# Designing a nanobody against Maritimibacter DNA polymerase I

The target is DNA polymerase I from Maritimibacter, possibly just one domain of it: MTADDKIALMFNALAHPRRAKIFRLLVDDSRNGQTYAALRDATGLSNAVLIHHVRVMEASGLVRRKRRGPEVSYLLESTEFCRTIALAHTMAVDARMHPKAA

The starting nanobody, numbered sequentially and not by an antibody scheme: QVQLVESGGGLVQAGGSLRLSCTASGYNLRYADLAWYRQAPGKERELVAAITPGRSTEYADSVKGRFTISRDNTKNTVSLQMDSLKPEDTAVYYCNAVEFIRGTGIILDFWGQGTQVTVSS

Computed backbone of the complex, before any changes:
Amino acid sequence: MTADDKIALMFNALAHPRRAKIFRLLVDDSRNGQTYAALRDATGLSNAVLIHHVRVMEASGLVRRKRRGPEVSYLLESTEFCRTIALAHTMAVDARMHPKAA
Amino acid sequence: QVQLVESGGGLVQAGGSLRLSCTASGYNLRYADLAWYRQAPGKERELVAAITPGRSTEYADSVKGRFTISRDNTKNTVSLQMDSLKPEDTAVYYCNAVEFIRGTGIILDFWGQGTQVTVSS
């Protein structure tokens, strides 16, 4: 997977206000994550809408599912997120500090 | 055993209409959130429309005003009326039923097999 692919996937995971809200909720308890029920109660989303958004975040690699029997919780994969954001930030800073001749 | 079966897909010219239907067997849809998803070749599966047991609805921006989701609990069916179809609506359409059972933490999550919708320009 290329750096471009990683950047695209990670930003797609947050490219919706509802997913940004879910991200913030997961940050609040990054050690244990949040149960599906806690996310639904905090967001007020229907089951169909909530499951859609967590699926997008899971597919992008920002969030992983944790299951113990029937109960489902979600946790951040914060290492990958932080690495990808740092990469994008460094690229933007380097472009400003080292402009290329035409 | 739980089965969700879609029907009503096919080939239609741009500007035309189709009605998709999804019927469940082995599971009562009355208490589930119901949804239609679609997936075009090379694209991620996207939520198209959703309807709650209380009949509150949500639509993707790309289909608002053109698509209508409805449910018929007596026939155990969810439907998607698709009007003013565009070539970009071409996809496999899937029905989905989700029920969260409070007090247990259980999420029931059932999918149909999909039905092809092709909109020619």
């Amino acid at each position: 997977m290329t750096a471009d692919d990683k950047i695209a996937l990670m930003f797609n995971a947050l490219a919706h206000p509802r997913r940004a809200k879910i991200f913030r909720l997961l940050v609040d308890d990054s050690r244990n994550g949040q149960t599906y029920a806690a996310l639904r109660d905090a967001t007020g989303l229907s089951n169909a809408v909530l499951i859609h958004h967590v699926r997008v975040m899971e597919a992008s690699g920002l969030v992983r599912r944790k299951r113990r029997g029937p109960e489902v919780s979600y946790l951040l994969e914060s290492t990958e997120f932080c690495r990808t954001i740092a990469l994008a930030h460094t690229m933007a800073v380097d472009a400003r500090m080292h402009p290329k001749a035409a | 055993q739980v089965q969700l079966v879609e029907s009503g897909g096919g080939l239609v010219q741009a500007g035309g209409s189709l009605r998709l239907s999804c019927t469940a067997s082995g599971y009562n849809l009355r208490y589930a959130d119901l949804a239609w998803y679609r997936q075009a070749p090379g694209k991620e599966r996207e939520l198209v429309a959703a309807i709650t047991p209380g009949r509150s609805t949500e639509y993707a921006d790309s289909v608002k005003g053109r698509f209508t989701i409805s449910r018929d609990n007596t026939k155990n069916t969810v439907s998607l009326q698709m009007d003013s179809l565009k070539p970009e609506d071409t996809a496999v359409y899937y029905c989905n039923a989700v029920e969260f059972i409070r007090g247990t933490g259980i999420i029931l999550d059932f999918w149909g097999q999909g039905t092809q919708v092709t909109v020619s320009s």

Every structure and binding effect described here is a computational prediction, not a measurement.

Step 1. Predicted binding to the target under E99D is severely impaired. Glu99 sits in the binder's CDR3 loop and makes no lasting contact with the target, yet shortening it by one methylene leaves the nanobody without a reliable bound position. The charge is unchanged, and the contacts do not explain the loss. One possibility is that the longer side chain helps hold the loop in shape. The starting design remains the incumbent, the best design so far and the one on which the next substitution is made.

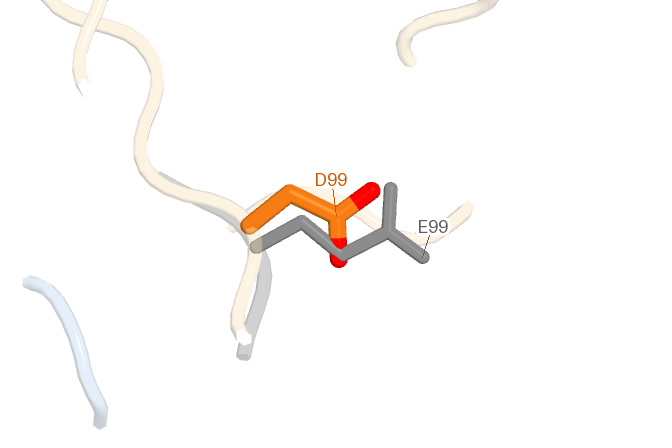
The E99D site, with no target residue near enough to draw; close-ups show the old side chain in gray, the new one in orange and any target residues in blue. Throughout, dashed lines are the polar contacts of just the one model drawn; the discussion ignores those that don't recur across predictions.

Step 2. So here's the deal with the D109K variant: it is predicted to bind the target far worse. In the incumbent, Asp109 of CDR3 forms a salt bridge with Arg55, on a helix of the target. With lysine there, no dependable complex emerges. The substitution removes an attractive pairing and puts a positive charge near another positive charge, which plausibly accounts for the damage. The incumbent keeps its aspartate.

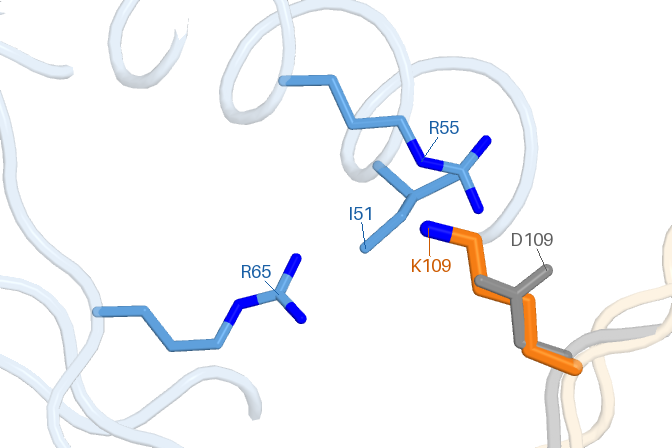
D109K laid onto the incumbent's pose, with target residues Ile51, Arg55 and Arg65.

Step 3. Swap in G105Y and the nanobody ends up a much weaker binder in the prediction. Gly105, in CDR3, only grazes the target's Pro70, Glu71 and Val72, where a loop runs into a strand. The tyrosine variant cannot be placed on the target with any certainty. Glycine takes up very little room and allows backbone angles that other residues resist, so either crowding or strain in the loop could be responsible. Gly105 stays.

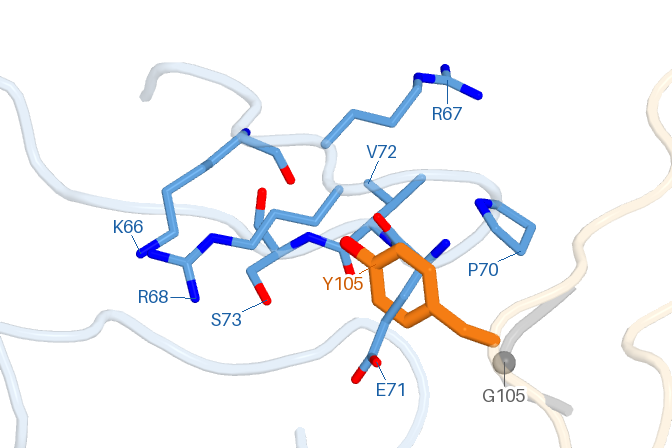
G105Y overlaid on the incumbent's pose, with nearby target residues including Pro70, Glu71 and Val72.

Step 4. Under N96E, computed binding to the target is improved. Asn96, at the base of CDR3, makes only marginal contact with the target's Arg55. Glutamate is longer and negatively charged, and it forms a salt bridge with that arginine, the likeliest source of the gain. The rest of the loop adjusts too: the binder's Ile107 picks up contacts with target residues Ile51 and Val72, while its Phe100 loses contact with the target's Arg40. The N96E variant becomes the incumbent.

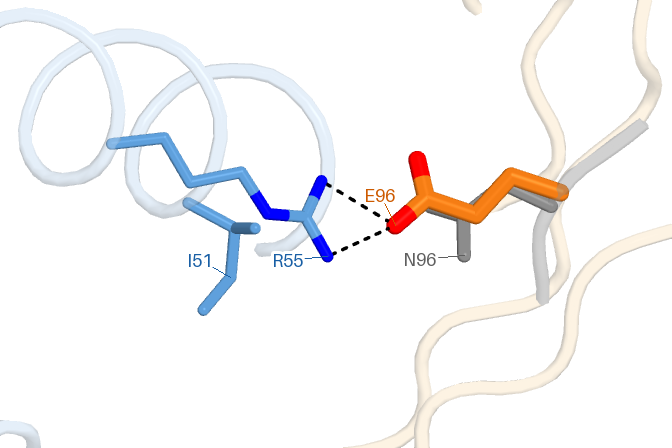
N96E beside the target's Ile51 and Arg55.

Step 5. Here's the deal with Y31N/D109S: the variant is expected to bind better than the incumbent. Position 31, in CDR1, has no lasting target contact as either tyrosine or asparagine. At binder position 109, serine trades the salt bridge to the target's Arg55 for a hydrogen bond. Elsewhere, the binder's Val98 gains a contact with the target's Ile51 as Ile107 gives one up, and framework residues Tyr37 and Trp111 let go of Arg55. With Glu96 already pairing with that arginine, a second acid may be unnecessary. The substitutions arrive together, though, so neither can claim the credit. Both are carried forward.

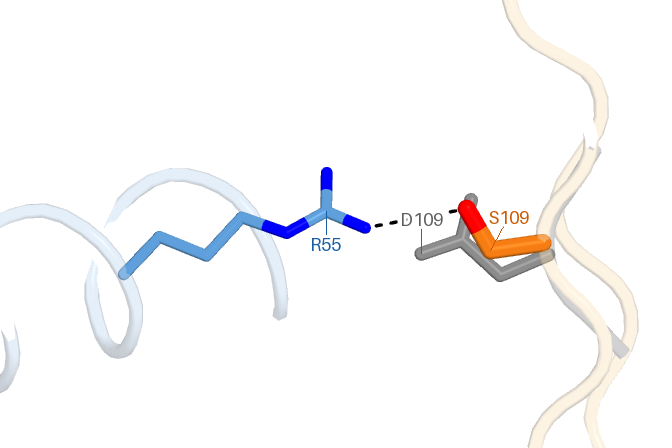
The D109S substitution and the target's Arg55.

Step 6. Put in G105L and the result is a far weaker predicted binder. Where the binder's glycine brushes target residues Pro70, Glu71 and Val72, leucine rests against Glu71. A closer contact is not automatically a useful one, and a charged glutamate is an unpromising partner for a greasy side chain. Since both an aromatic and an aliphatic replacement fare badly, this spot in CDR3 probably depends on glycine's small size or backbone freedom. The incumbent stands.

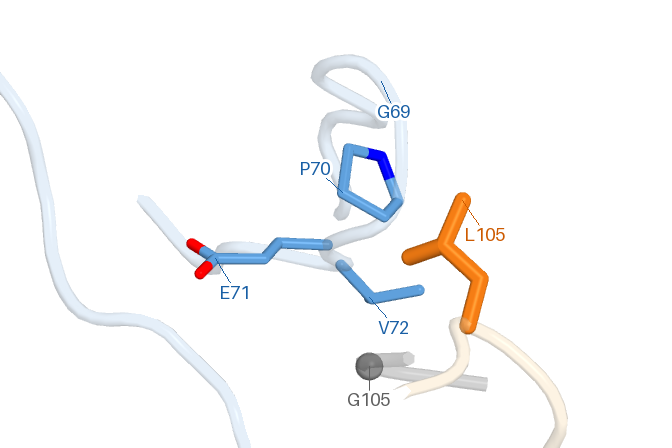
G105L with target residues Gly69, Pro70, Glu71 and Val72.

Step 7. Modelled binding under E58D is preserved. Glu58, in CDR2, forms a salt bridge with the target's Arg18 and lies against its Val49, and the shorter aspartate does both as well. In the binder's framework, Tyr37 gains a hydrogen bond to the target's His52 and Leu47 gains a contact with Val49, with no clear net benefit. This site appears to accept an acid of either length. The incumbent retains Glu58.

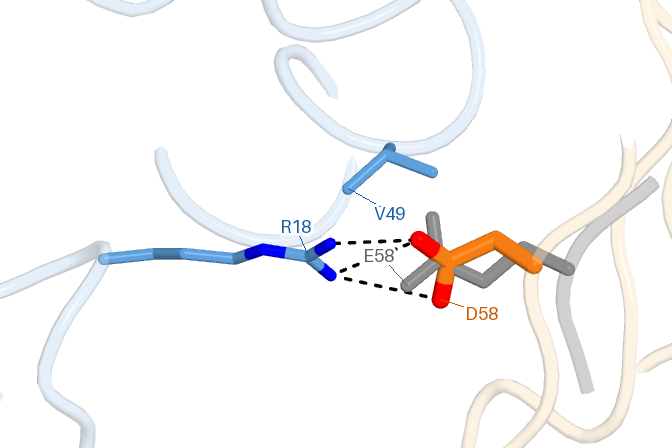
E58D next to the target's Arg18 and Val49.

Step 8. As for the D33Y variant, it is computed to bind the target far worse. Asp33, in CDR1, hydrogen-bonds to the target's Ser46 and to the backbone of Asn47 and Ala48, and it nestles against those last two residues. They lie at the start of a helix, where exposed backbone NH groups typically welcome a small, negatively charged side chain. Tyrosine is bulky and neutral, so it probably cannot reproduce that fit, and the variant has no convincing bound arrangement. Asp33 is kept.

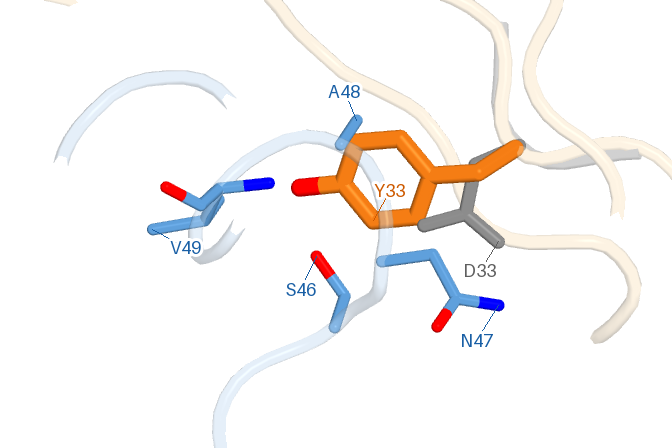
D33Y superimposed on the incumbent's pose, with target residues Ser46, Asn47, Ala48 and Val49.

Step 9. Swap in E96N and the nanobody ends up a much weaker binder by prediction. This reversal takes away Glu96's salt bridge to the target's Arg55, and no trustworthy complex remains. The starting design manages with Asn96, but it also has Asp109 to pair with the arginine. Now that binder position 109 is serine, the reversal leaves neither acid in place, which may be why it costs so much. A residue's value can depend on the substitutions around it. Glu96 stays.

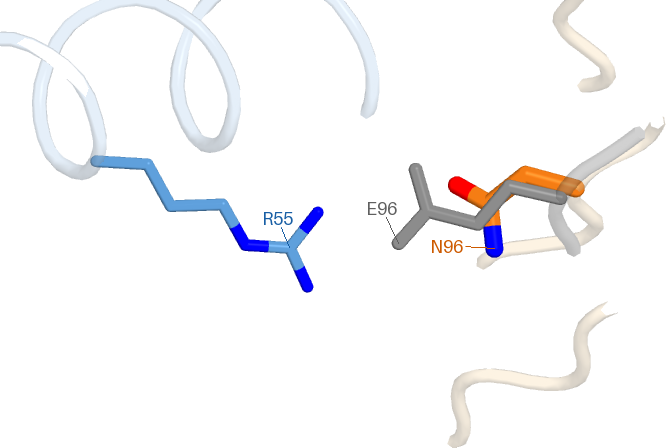
E96N shown with the target's Arg55.

Step 10. With T104V, predicted binding to the target is essentially unchanged. Thr104, in CDR3, skims the target's Pro70 and Glu71, and valine does the same. The two side chains have a similar branched shape, with a methyl group in valine where threonine has a hydroxyl. That hydroxyl seems to contribute little at this edge of the interface. The incumbent continues with Thr104.

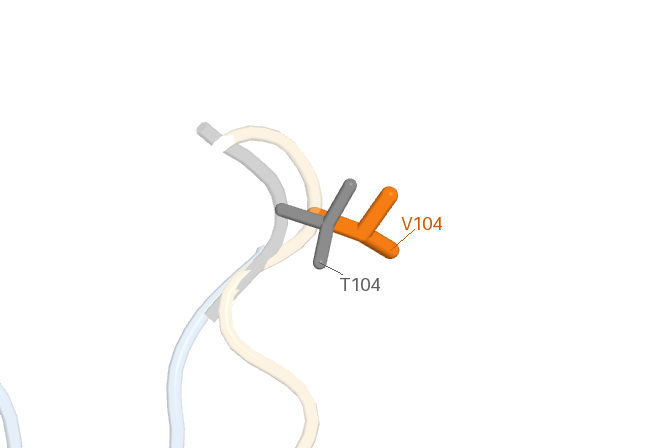
The T104V site, with no target residue close enough to appear.

Step 11. So here's the deal with D33E/I106V: this variant is predicted to bind far worse. In the incumbent, Asp33 holds its hydrogen bonds to target residues Ser46, Asn47 and Ala48, while Ile106 of CDR3 lightly touches the target's Pro70. The double variant finds no well-defined place on the target. Glutamate keeps the charge at position 33, but its extra length could misalign those bonds. That reading agrees with the tyrosine result, although a cost from trimming Ile106 cannot be excluded. Neither substitution is adopted.

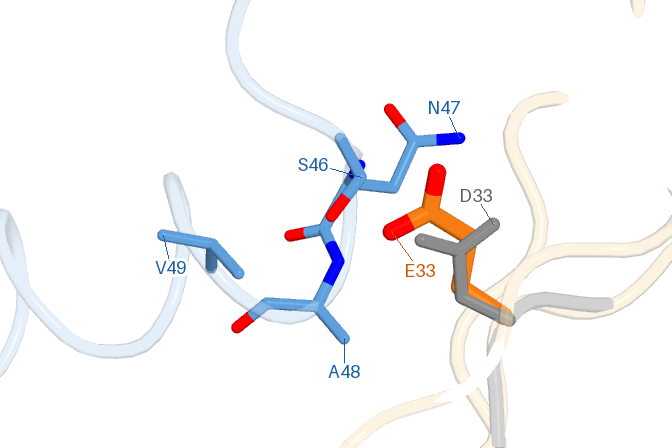
D33E laid onto the incumbent's pose, alongside the target's Ser46, Asn47, Ala48 and Val49.

Step 12. Bring in T52P and the design ends up a weaker binder in the model. Thr52, in CDR2, sits just within reach of the target's Ser46, and proline presses more closely against it. Proline also restricts the backbone and lacks both threonine's hydroxyl and its backbone NH. The added contact does not explain the decline, so the cost may lie in the shape of CDR2 itself. Thr52 remains.

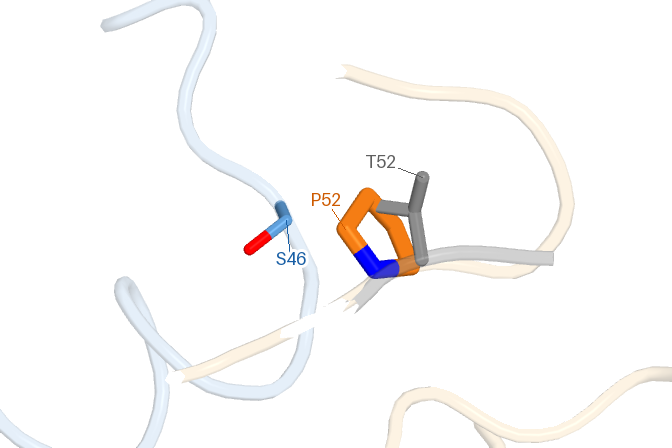
T52P near the target's Ser46.

Step 13. Binding under I106L is expected to be preserved. Isoleucine and leucine are hydrophobic side chains of the same size, and at this CDR3 position each makes only glancing contact with the target's Pro70. Moving the branch point apparently matters little in so loose a fit. With nothing gained, the incumbent keeps Ile106.

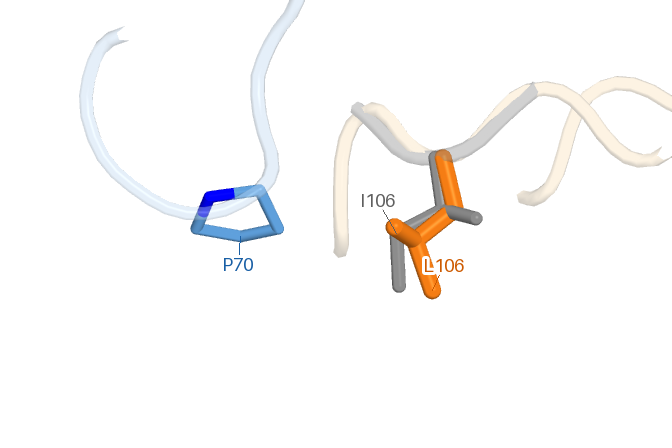
I106L beside the target's Pro70.

Step 14. The story with the E58W/E96F variant is that its computed binding is worse. The binder's Trp58 still lies against the target's Val49, but the salt bridge to Arg18 is gone. Its Phe96 leans on target residues Ile51 and Arg55 in place of the other salt bridge. Elsewhere, the binder's Tyr37 gains a hydrogen bond to the target's His52, and its Leu47 and Val98 gain contacts with the target's Val49 and Ala48, respectively. The new packing may partly offset the lost charge pairs, which would explain a milder drop than with E96N. The loss cannot be divided between the two substitutions, and both are dropped.

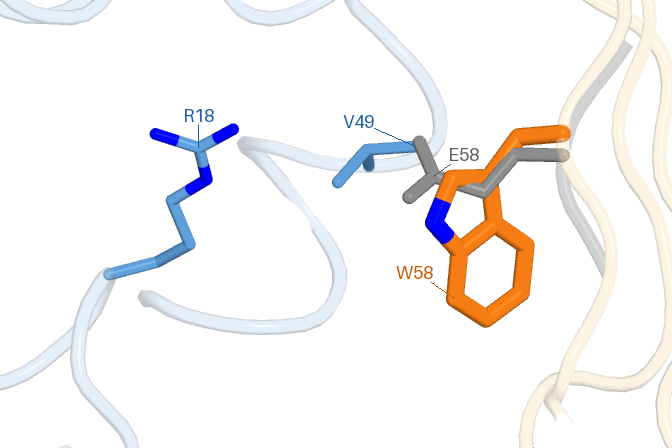
The E58W substitution with target residues Arg18 and Val49.

Step 15. Swap in G103S and the nanobody ends up a stronger predicted binder. Position 103 is in CDR3, and neither glycine nor serine makes a persistent contact with the target, so the contacts offer no explanation. Serine is less flexible than glycine and might steady the loop in a useful shape, but that is conjecture. G103S joins the incumbent.

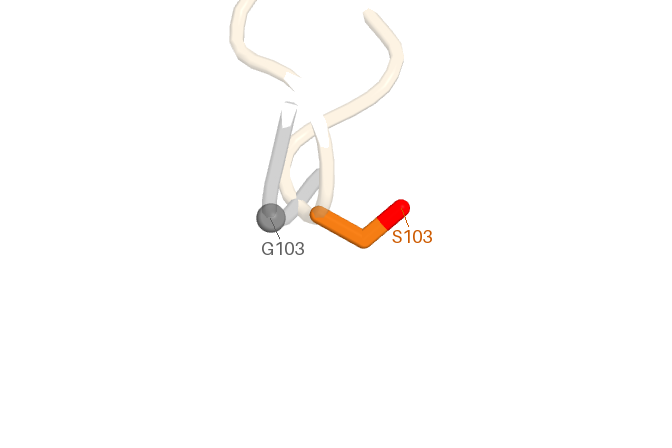
The G103S site, with no target residue within drawing distance.

Step 16. Under V98T, modelled binding to the target is badly impaired. Val98, in CDR3, sits against the target's Asn47 and Ile51, whereas threonine keeps only the Ile51 contact. The shape hardly changes, but a methyl group becomes a hydroxyl, and burying a polar group without a partner is probably costly. The opposite exchange makes little difference at the binder's peripheral position 104, which suggests that polarity matters more where the fit is close. Val98 stays.

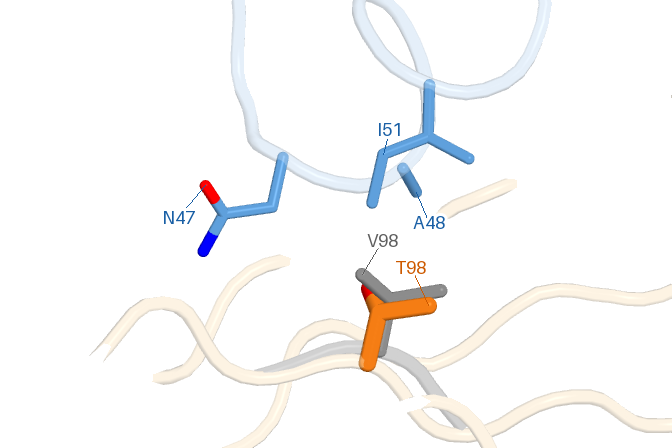
V98T among the target's Asn47, Ala48 and Ile51.

The best design overall is the incumbent from step 15, which carries Y31N/N96E/G103S/D109S. It is predicted to bind far better than the starting nanobody, and its interface is modelled with confidence.

Its sequence: QVQLVESGGGLVQAGGSLRLSCTASGYNLRNADLAWYRQAPGKERELVAAITPGRSTEYADSVKGRFTISRDNTKNTVSLQMDSLKPEDTAVYYCEAVEFIRSTGIILSFWGQGTQVTVSS

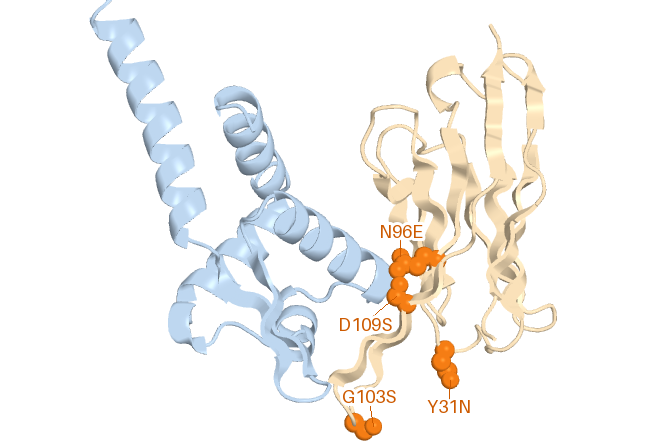
The whole final complex, with the target in pale blue, the binder in pale orange and the side chains that differ from the start as orange spheres.

So what does this target want from a binder? The predictions favor well-placed acids. At binder position 33 they favor aspartate, which hydrogen-bonds to the target's Ser46 and the backbone of Asn47 and Ala48. At position 58, either glutamate or aspartate pairs with the target's Arg18. For the target's Arg55, the favored arrangement is a salt bridge from Glu96 with a hydrogen bond from Ser109. The binder's Arg102 also pairs with the target's Asp41 in the final model, though it lies near the like-charged Arg40 and its value is untested.

Around those polar anchors, the predictions favor nonpolar packing, most clearly from the binder's Val98 against the target's Asn47 and Ile51. The binder also sets Phe100 against target residues Tyr36 and Ala37, Ile107 against Tyr36, and Leu47 against His52, although no step varies these positions. Within CDR3, serine is favored at 103 and glycine at 105, while 104 and 106 tolerate a replacement of similar size.

The changes to avoid, by these predictions, are a positive charge facing the target's Arg55, the loss of that arginine's last acidic partner, larger side chains at binder positions 33 and 105, a polar group at 98 and proline at 52. Trading the acids at 58 and 96 together for aromatic rings is also unfavorable, as is shortening the binder's Glu99, even though it has no lasting contact with the target.